# A nanobody against an EfeO-type cupredoxin-like domain

The starting design is a nanobody (VHH) that sets an acidic CDR3 against an arginine-rich face of its target, an EfeO-type cupredoxin-like domain-containing protein from Euzebya. All structures and binding outcomes here are computed predictions, and none has been measured.

Target sequence: MWVLLAVTVSACAPTGDPAAPSTVAADGPPADTLAVGLTDFAIATSADRVVDGTVTLEVTNAGATAHDLRIAGDRADLRTDVLPPGGTTTITVTTAGEDALTLRCTLPGHRRQGMETSLSVTTEPPP

Starting nanobody: EVQLLESGGGEVQPGGSLRLSCAASGFTISDYDSSWYRQAPGKQREWVSVIQSNGKTAYAESVKGRFTISRDNAKNTLYLQMSSLRAEDTAVYYCTSTDVDDDDFDDAGTYWGQGTLVTVKP

Here is the predicted structure of the unmutated complex.
Amino acid sequence: MWVLLAVTVSACAPTGDPAAPSTVAADGPPADTLAVGLTDFAIATSADRVVDGTVTLEVTNAGATAHDLRIAGDRADLRTDVLPPGGTTTITVTTAGEDALTLRCTLPGHRRQGMETSLSVTTEPPP
Amino acid sequence: EVQLLESGGGEVQPGGSLRLSCAASGFTISDYDSSWYRQAPGKQREWVSVIQSNGKTAYAESVKGRFTISRDNAKNTLYLQMSSLRAEDTAVYYCTSTDVDDDDFDDAGTYWGQGTLVTVKP
Repeated sequence: MWVLLAVTVSACAPTGDPAAPSTVAADGPPADTLAVGLTDFAIATSADRVVDGTVTLEVTNAGATAHDLRIAGDRADLRTDVLPPGGTTTITVTTAGEDALTLRCTLPGHRRQGMETSLSVTTEPPP
Repeated sequence: EVQLLESGGGEVQPGGSLRLSCAASGFTISDYDSSWYRQAPGKQREWVSVIQSNGKTAYAESVKGRFTISRDNAKNTLYLQMSSLRAEDTAVYYCTSTDVDDDDFDDAGTYWGQGTLVTVKP
């Protein structure tokens, strides 16, 4: 019998996750190639802004459990294969006409545990 | 009432075959991503296979080439055809279905069966 009591984590100061980029993405130009790291249980990206056009995602599962990545926007809806620990894949996303993309792991429990993030789509350089 | 009910487990010799079934009620299984998981005694539950709502399938490396996941939409039933069974395949097998488009799919949009035991006798 498996019972997941998914409560808000009481950890006030979580240990630093080595796969999570901190703030570097907020200042950079929009990316046309994005590194995406999957951990147990977070999604880290090398930028939070991507170009309007076509973006290549280089996805690595750095966790100890299986993960996938779903990339969805108003038009885009793509999924990687399920990646075993250490697995990698590359996926190309058409971002033309999107304002944002949502990245999620679709395996049961993982989104709720933290595997959801978003990317903005823009051609404008930061001010 | 929403239910997933597994059946088809049992004892089998090494090299043998079994077909597991997972009957869904209270929802349309083809609208969901459906998976098999297994848990051997003393081990953590592990993912075995998925069939997505669009029909795309994937397998854990340890079962690739030996197991086939499928779905009969008319019977609202998920299957796992297992062949070339090994002692290491002994586990309780669980089916699960998830509506990945539901924002709360981990809480309200994920269903689990009770499990069916597969024993591969040495």

Residues are numbered sequentially along each chain, not by an antibody scheme. In the binder's CDR3, D101, D103 and D107 form salt bridges with target R70, R104 and R112, respectively. D33 in CDR1 pairs with target R79, and K56 in CDR2 with target D81. Binder Y37, T110 and W112 gather around target P108, while framework residue W47 rests on target A66 and V82.

Each round mutates the incumbent, the best design so far, and is judged against it.

## CDR3 and the target's arginines

Round 1 makes D101->E, lengthening the CDR3 side chain that pairs with R70 on a target strand. Predicted binding is essentially unchanged, and the starting design stays. E101 keeps the salt bridge but lies near the like charge of target D77, and binder Q52 loses contact with target R79. The extra reach seems to offer little where an acid sits beside the arginine.

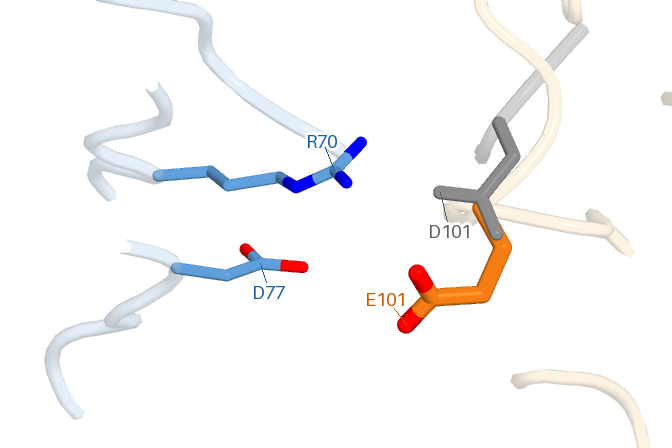
D101->E is shown with target R70 and D77, with the old side chain in gray, the new one in orange and target residues in blue. Here and below, any dashes link polar atoms that lie close in one sampled model; the text goes by what most predictions agree on, which may be fewer bonds.

In round 2, D107->Q removes the charge from a CDR3 residue that lies against, and pairs with, R112 in a target helix. The mutation makes no real difference to predicted binding and is not kept. Q107 only grazes R112, which suggests that this salt bridge is dispensable here. Exposed ion pairs often contribute little, because water solvates the separated partners well.

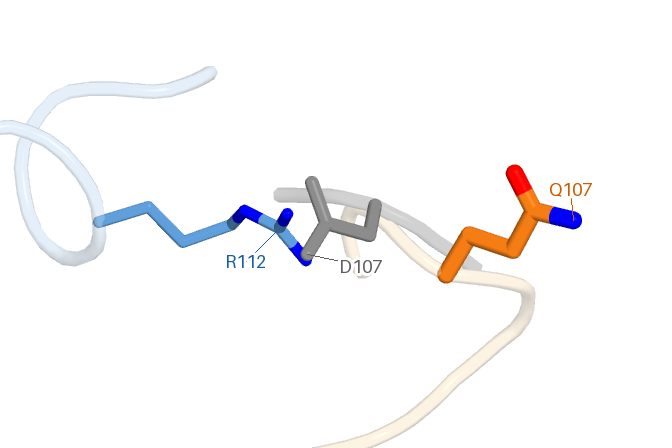
D107->Q is shown beside target R112.

Round 3 tries D106->T. This CDR3 aspartate hydrogen-bonds to the backbone of target G109, R111 and R112 and rests against G109 and R112. The mutation is predicted to impair binding and is dropped. The variant cannot be placed reliably, so its contacts are unknown. A carboxylate can accept several hydrogen bonds where a loop enters a helix, and a branched, neutral threonine probably cannot do the same job.

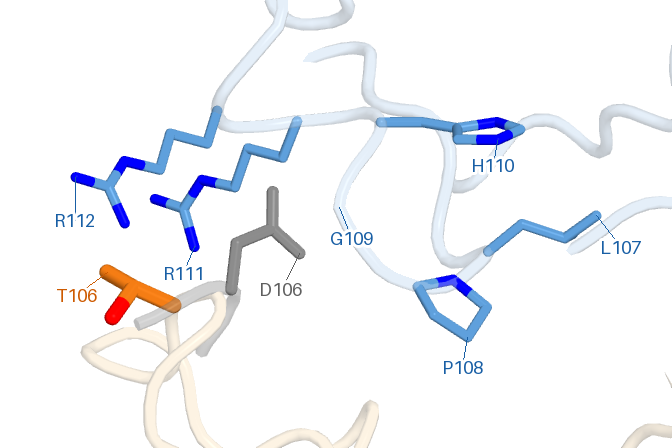
Binder mutation D106->T is shown with the target segment from L107 to R112.

Round 4 brings F105->I, replacing a CDR3 aromatic ring that lies against target R111. The result is a predicted gain, and the variant becomes the incumbent. I105 itself only skims target R111 and R112. Elsewhere, binder V50 meets target V82 and binder V100 meets target R79, while binder Q52 leaves R79 and binder D33 approaches the like charge of target D68. The smaller side chain may let the whole nanobody settle differently.

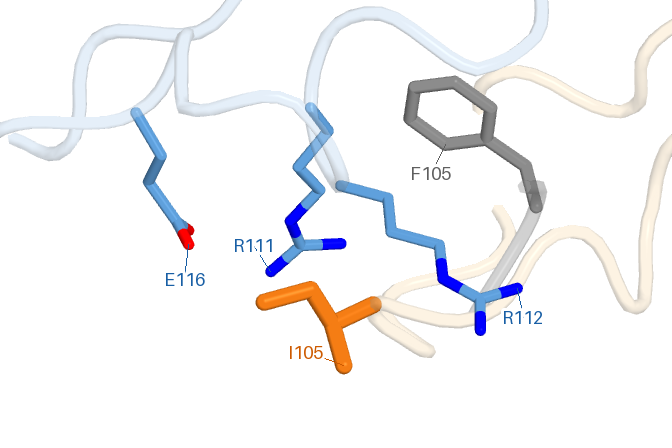
F105->I is shown with target R111, R112 and E116, with the old binder laid onto the new pose.

Round 5 combines D102->E and D104->W in CDR3. D102 lightly touches target R104 and R111, and D104 hydrogen-bonds through its backbone to R111. Together they give a predicted loss, so the incumbent stands. E102 finds no steady partner, and W104 merely retains the backbone bond. A large ring with nothing to bury against may be a liability, but the two mutations cannot be judged separately.

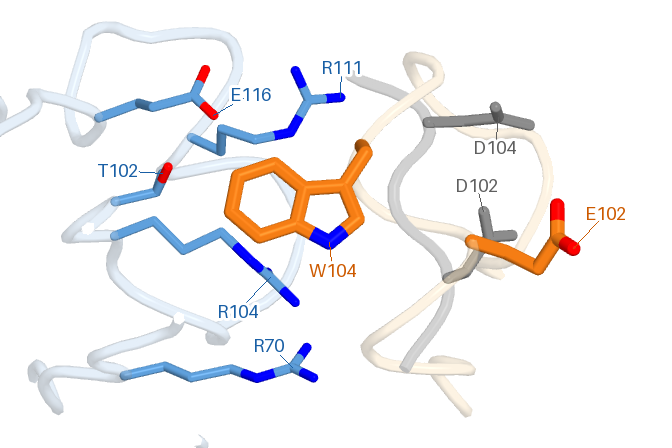
D102->E and D104->W are shown among target R70, T102, R104, R111 and E116.

Round 6 pairs T96->D with D104->I. Binder T96, at the base of CDR3, brushes target P108, while binder D104 has its backbone bond to target R111. Predicted binding falls sharply, and both mutations are discarded. No dependable pose emerges. A charge beside the nonpolar proline could be costly, as could a branched hydrophobic residue in the loop, and either might dominate.

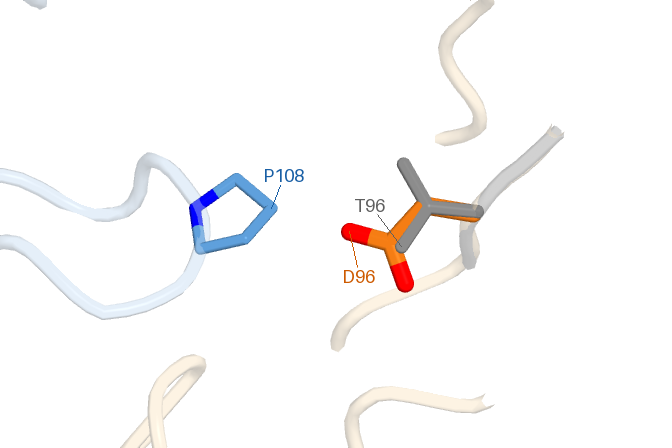
T96->D is shown near target P108, with the variant laid onto the earlier design's pose.

## CDR2 and the target loop around V82

Round 7 makes A58->F, enlarging a CDR2 residue that touches target V82. The prediction stays about level, and alanine is retained. F58 covers target D81 as well as V82, binder Q52 regains target R79, and binder T96 closes on target P108. However, binder V50 loses V82 and binder D103 loses its backbone bond to target R111. The ring appears to trade one set of contacts for another.

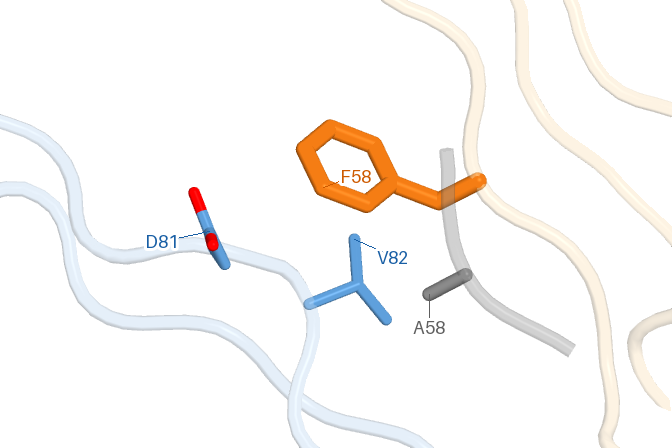
A58->F is shown with target D81 and V82.

## CDR3 along the target's strands and the T106 loop

Round 8 tests V100->Y. This CDR3 valine lies against target R79 and T106, and its backbone hydrogen-bonds to target R70 and R104. There is neither a predicted gain nor a loss, so valine stays. Y100 preserves all those interactions. A few contacts appear elsewhere, including binder W47 against target P84, while binder A58 leaves target V82. The position may tolerate a larger side chain because its hydrogen bonds come from the main chain.

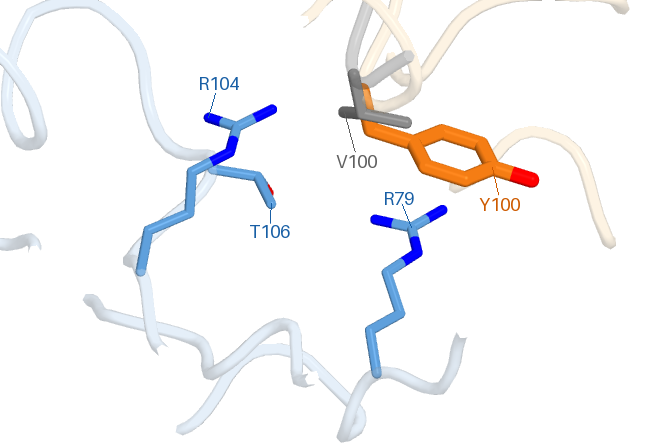
V100->Y is shown with target R79, R104 and T106.

In round 9, V100->L alters that same valine, and D101->N neutralizes the aspartate that pairs with target R70 near target D77. The pair is predicted to impair binding and is set aside. L100 keeps the backbone bonds and the contact with target T106 but loses target R79, and N101 holds R70 by a hydrogen bond in place of the salt bridge. Binder V50 and T110 also come away from target V82 and P108. Looser packing may explain the loss, though neither mutation is tested alone.

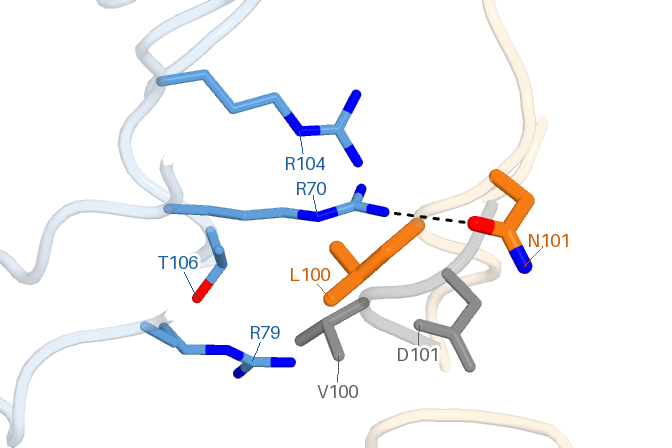
V100->L and D101->N are shown with target R70, R79, R104 and T106.

Round 10 introduces T98->D at a CDR3 position in glancing contact with target T106 and P108. A large predicted loss follows, leaving the incumbent in place. The variant has no trustworthy pose to inspect. The nearby target segment, T106 through P108, is uncharged and largely nonpolar, so a carboxylate would probably shed water without gaining a compensating partner.

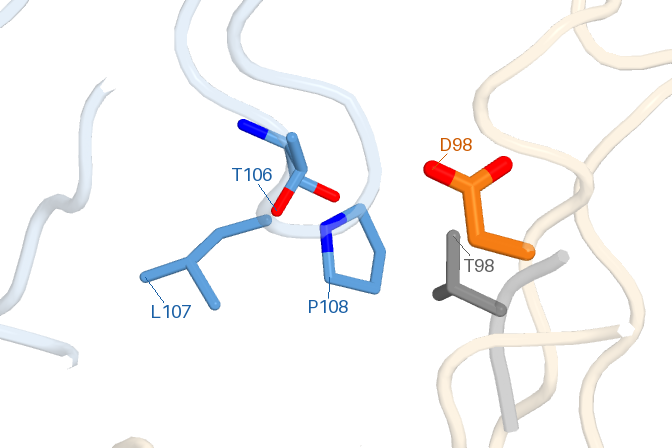
T98->D is shown beside target T106, L107 and P108.

Round 11 joins D101->N with D104->S. Binder D101 still pairs with target R70 close to target D77, and binder D104 bonds through its backbone to target R111. This combination is predicted to improve binding greatly, and both mutations join F105->I in the incumbent.

N101 now scarcely touches R70, and S104 scarcely touches R111, so local contacts do not explain the gain. Farther away, binder Q52 lies against target D81 and hydrogen-bonds to the backbone of target V82. Binder W47 shifts from V82 to target P84, and binder A58 leaves V82. A less acidic CDR3 may allow a better overall seating. Since D101->N also features in the predicted loss of round 9, the credit belongs to the pair.

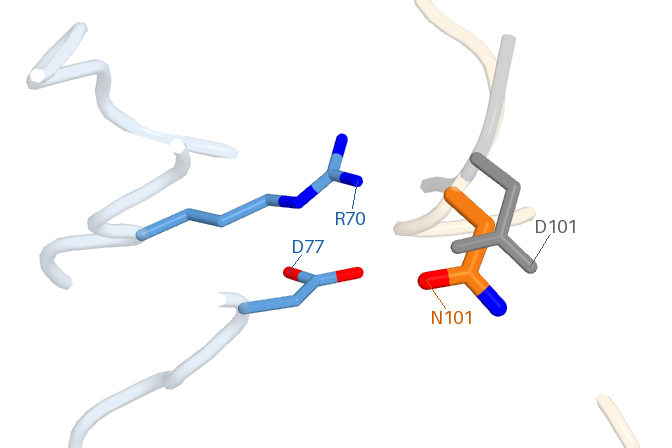
D101->N is shown with target R70 and D77.

Round 12 makes S104->G, removing the side chain of a binder residue in faint contact with target R111. The predicted loss is large, and serine stays. G104 touches R111 just as faintly, but binder Q52 loses its hold on target D81 and V82. Glycine may make CDR3 too flexible to support that seating. With rounds 5 and 6, this hints that the position suits a small polar side chain.

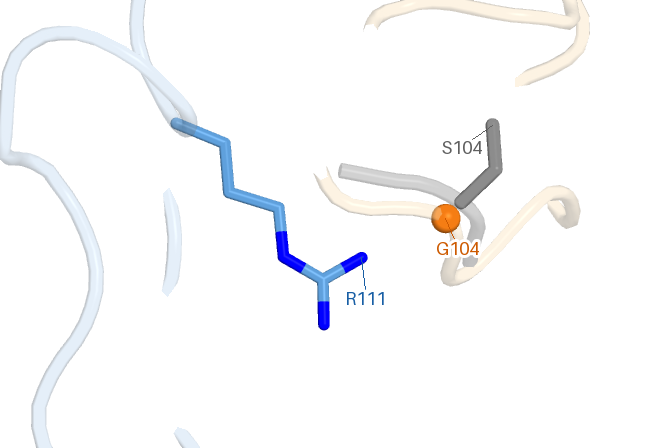
S104->G is shown beside target R111.

## CDR1 and CDR2 at target R79 and D81

Round 13 combines D33->G with K56->Y. Binder D33 forms a salt bridge with target R79, near target D68, and binder K56 lies against and pairs with target D81. The mutations are predicted to impair binding severely, and neither is carried forward. The pose is too uncertain to read. Removing both ion pairs plausibly unseats this side of the interface, although glycine's flexibility or tyrosine's bulk could also contribute.

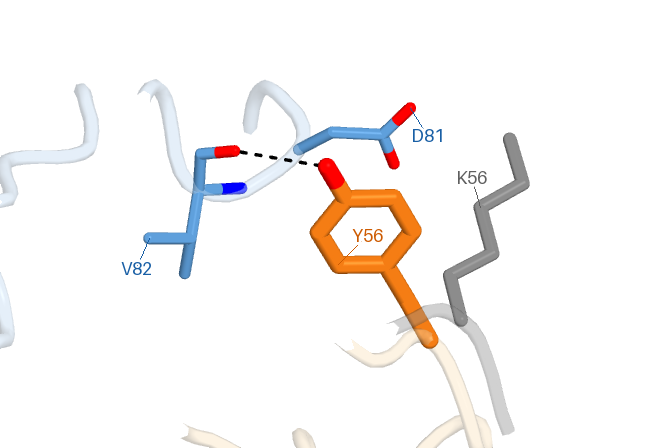
K56->Y is shown with target D81 and V82.

## CDR3 around target P108 and R111

Round 14 tries T98->W on the binder threonine that only brushes target T106 and P108. It yields a predicted gain and enters the incumbent. W98 lies across target T106, L107 and P108 and hydrogen-bonds to both the side chain and backbone of T106. Binder Q52 also gains a hydrogen bond to target D81. An indole offers a broad nonpolar face and a hydrogen-bond donor, which likely suits this uncharged loop better than a short threonine or a charged aspartate.

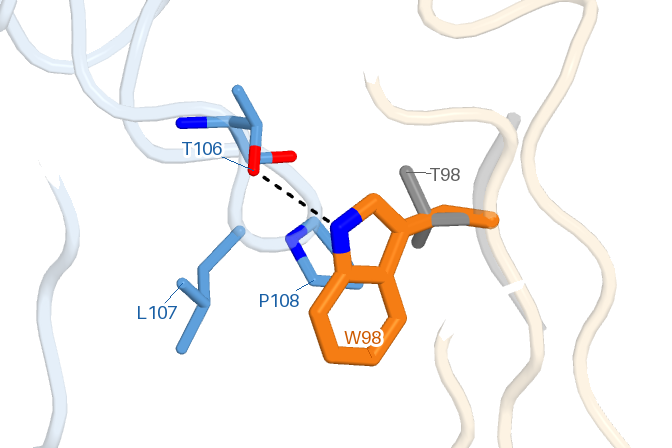
T98->W is shown beside target T106, L107 and P108.

Round 15 makes I105->P and G109->L in CDR3. I105 now rests on target R111, whereas binder G109 has no steady target contact. Predicted binding hardly moves, and the incumbent is kept. P105 skims target R111 and R112, L109 finds no lasting partner, and binder D107 gains a salt bridge with R111. As in round 4, close packing by residue 105 seems unnecessary, though the two mutations could offset each other.

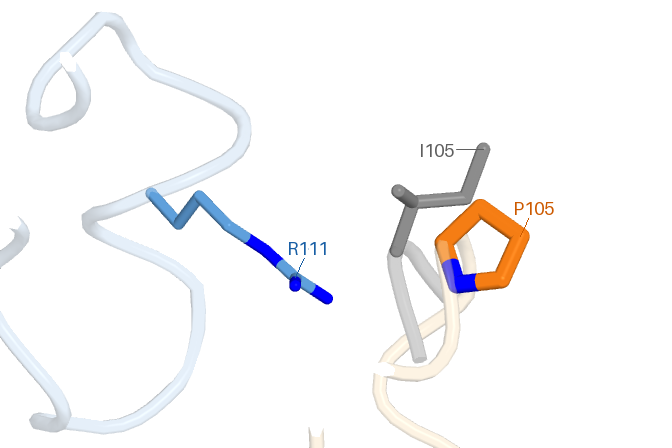
I105->P is shown beside target R111.

## The whole interface

The best design is the round 14 variant, which carries T98->W, D101->N, D104->S and F105->I and is predicted to bind far better than the start.

Its sequence is: EVQLLESGGGEVQPGGSLRLSCAASGFTISDYDSSWYRQAPGKQREWVSVIQSNGKTAYAESVKGRFTISRDNAKNTLYLQMSSLRAEDTAVYYCTSWDVNDDSIDDAGTYWGQGTLVTVKP

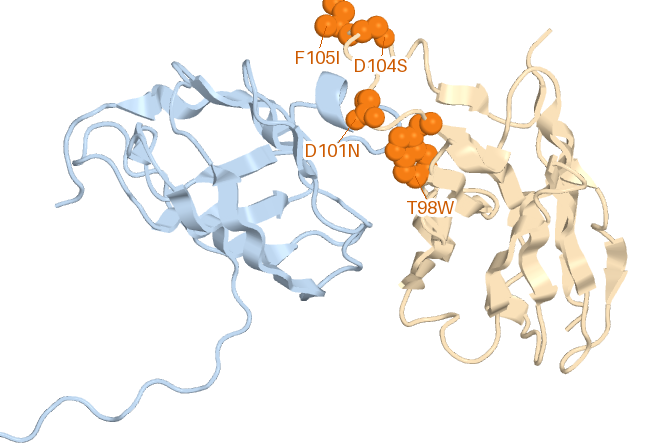
The final complex is shown with the target in pale blue, the binder in pale orange and the side chains that differ from the start as orange spheres.

The predictions favor a binder that covers the target's T106 to P108 loop with tryptophan at position 98, supported by T110 and W112. On the target's D81 to P85 loop, they favor nonpolar packing from binder W47 and V50 and hydrogen bonds from Q52. They also favor keeping the acid at binder position 33 and the base at 56, opposite target R79 and D81, though these are only tested together.

Facing the arginines, the predictions favor selective use of charge. In the final model, binder D103 pairs with target R70 and binder D107 with target R112, while the CDR3 backbone bonds to target R104 and R111. Neutral N101 with small, polar S104 is preferred to aspartates at both positions, isoleucine is preferred to phenylalanine at 105, and position 100 accepts valine or tyrosine. Binder D106 fares better than threonine in the starting design, although it is not among the final model's contacts.

The predictions argue against an acid at binder position 98 and against glycine at 104. On the weaker evidence of paired mutations, they also discourage an acid at 96 and a bulky hydrophobic side chain at 104.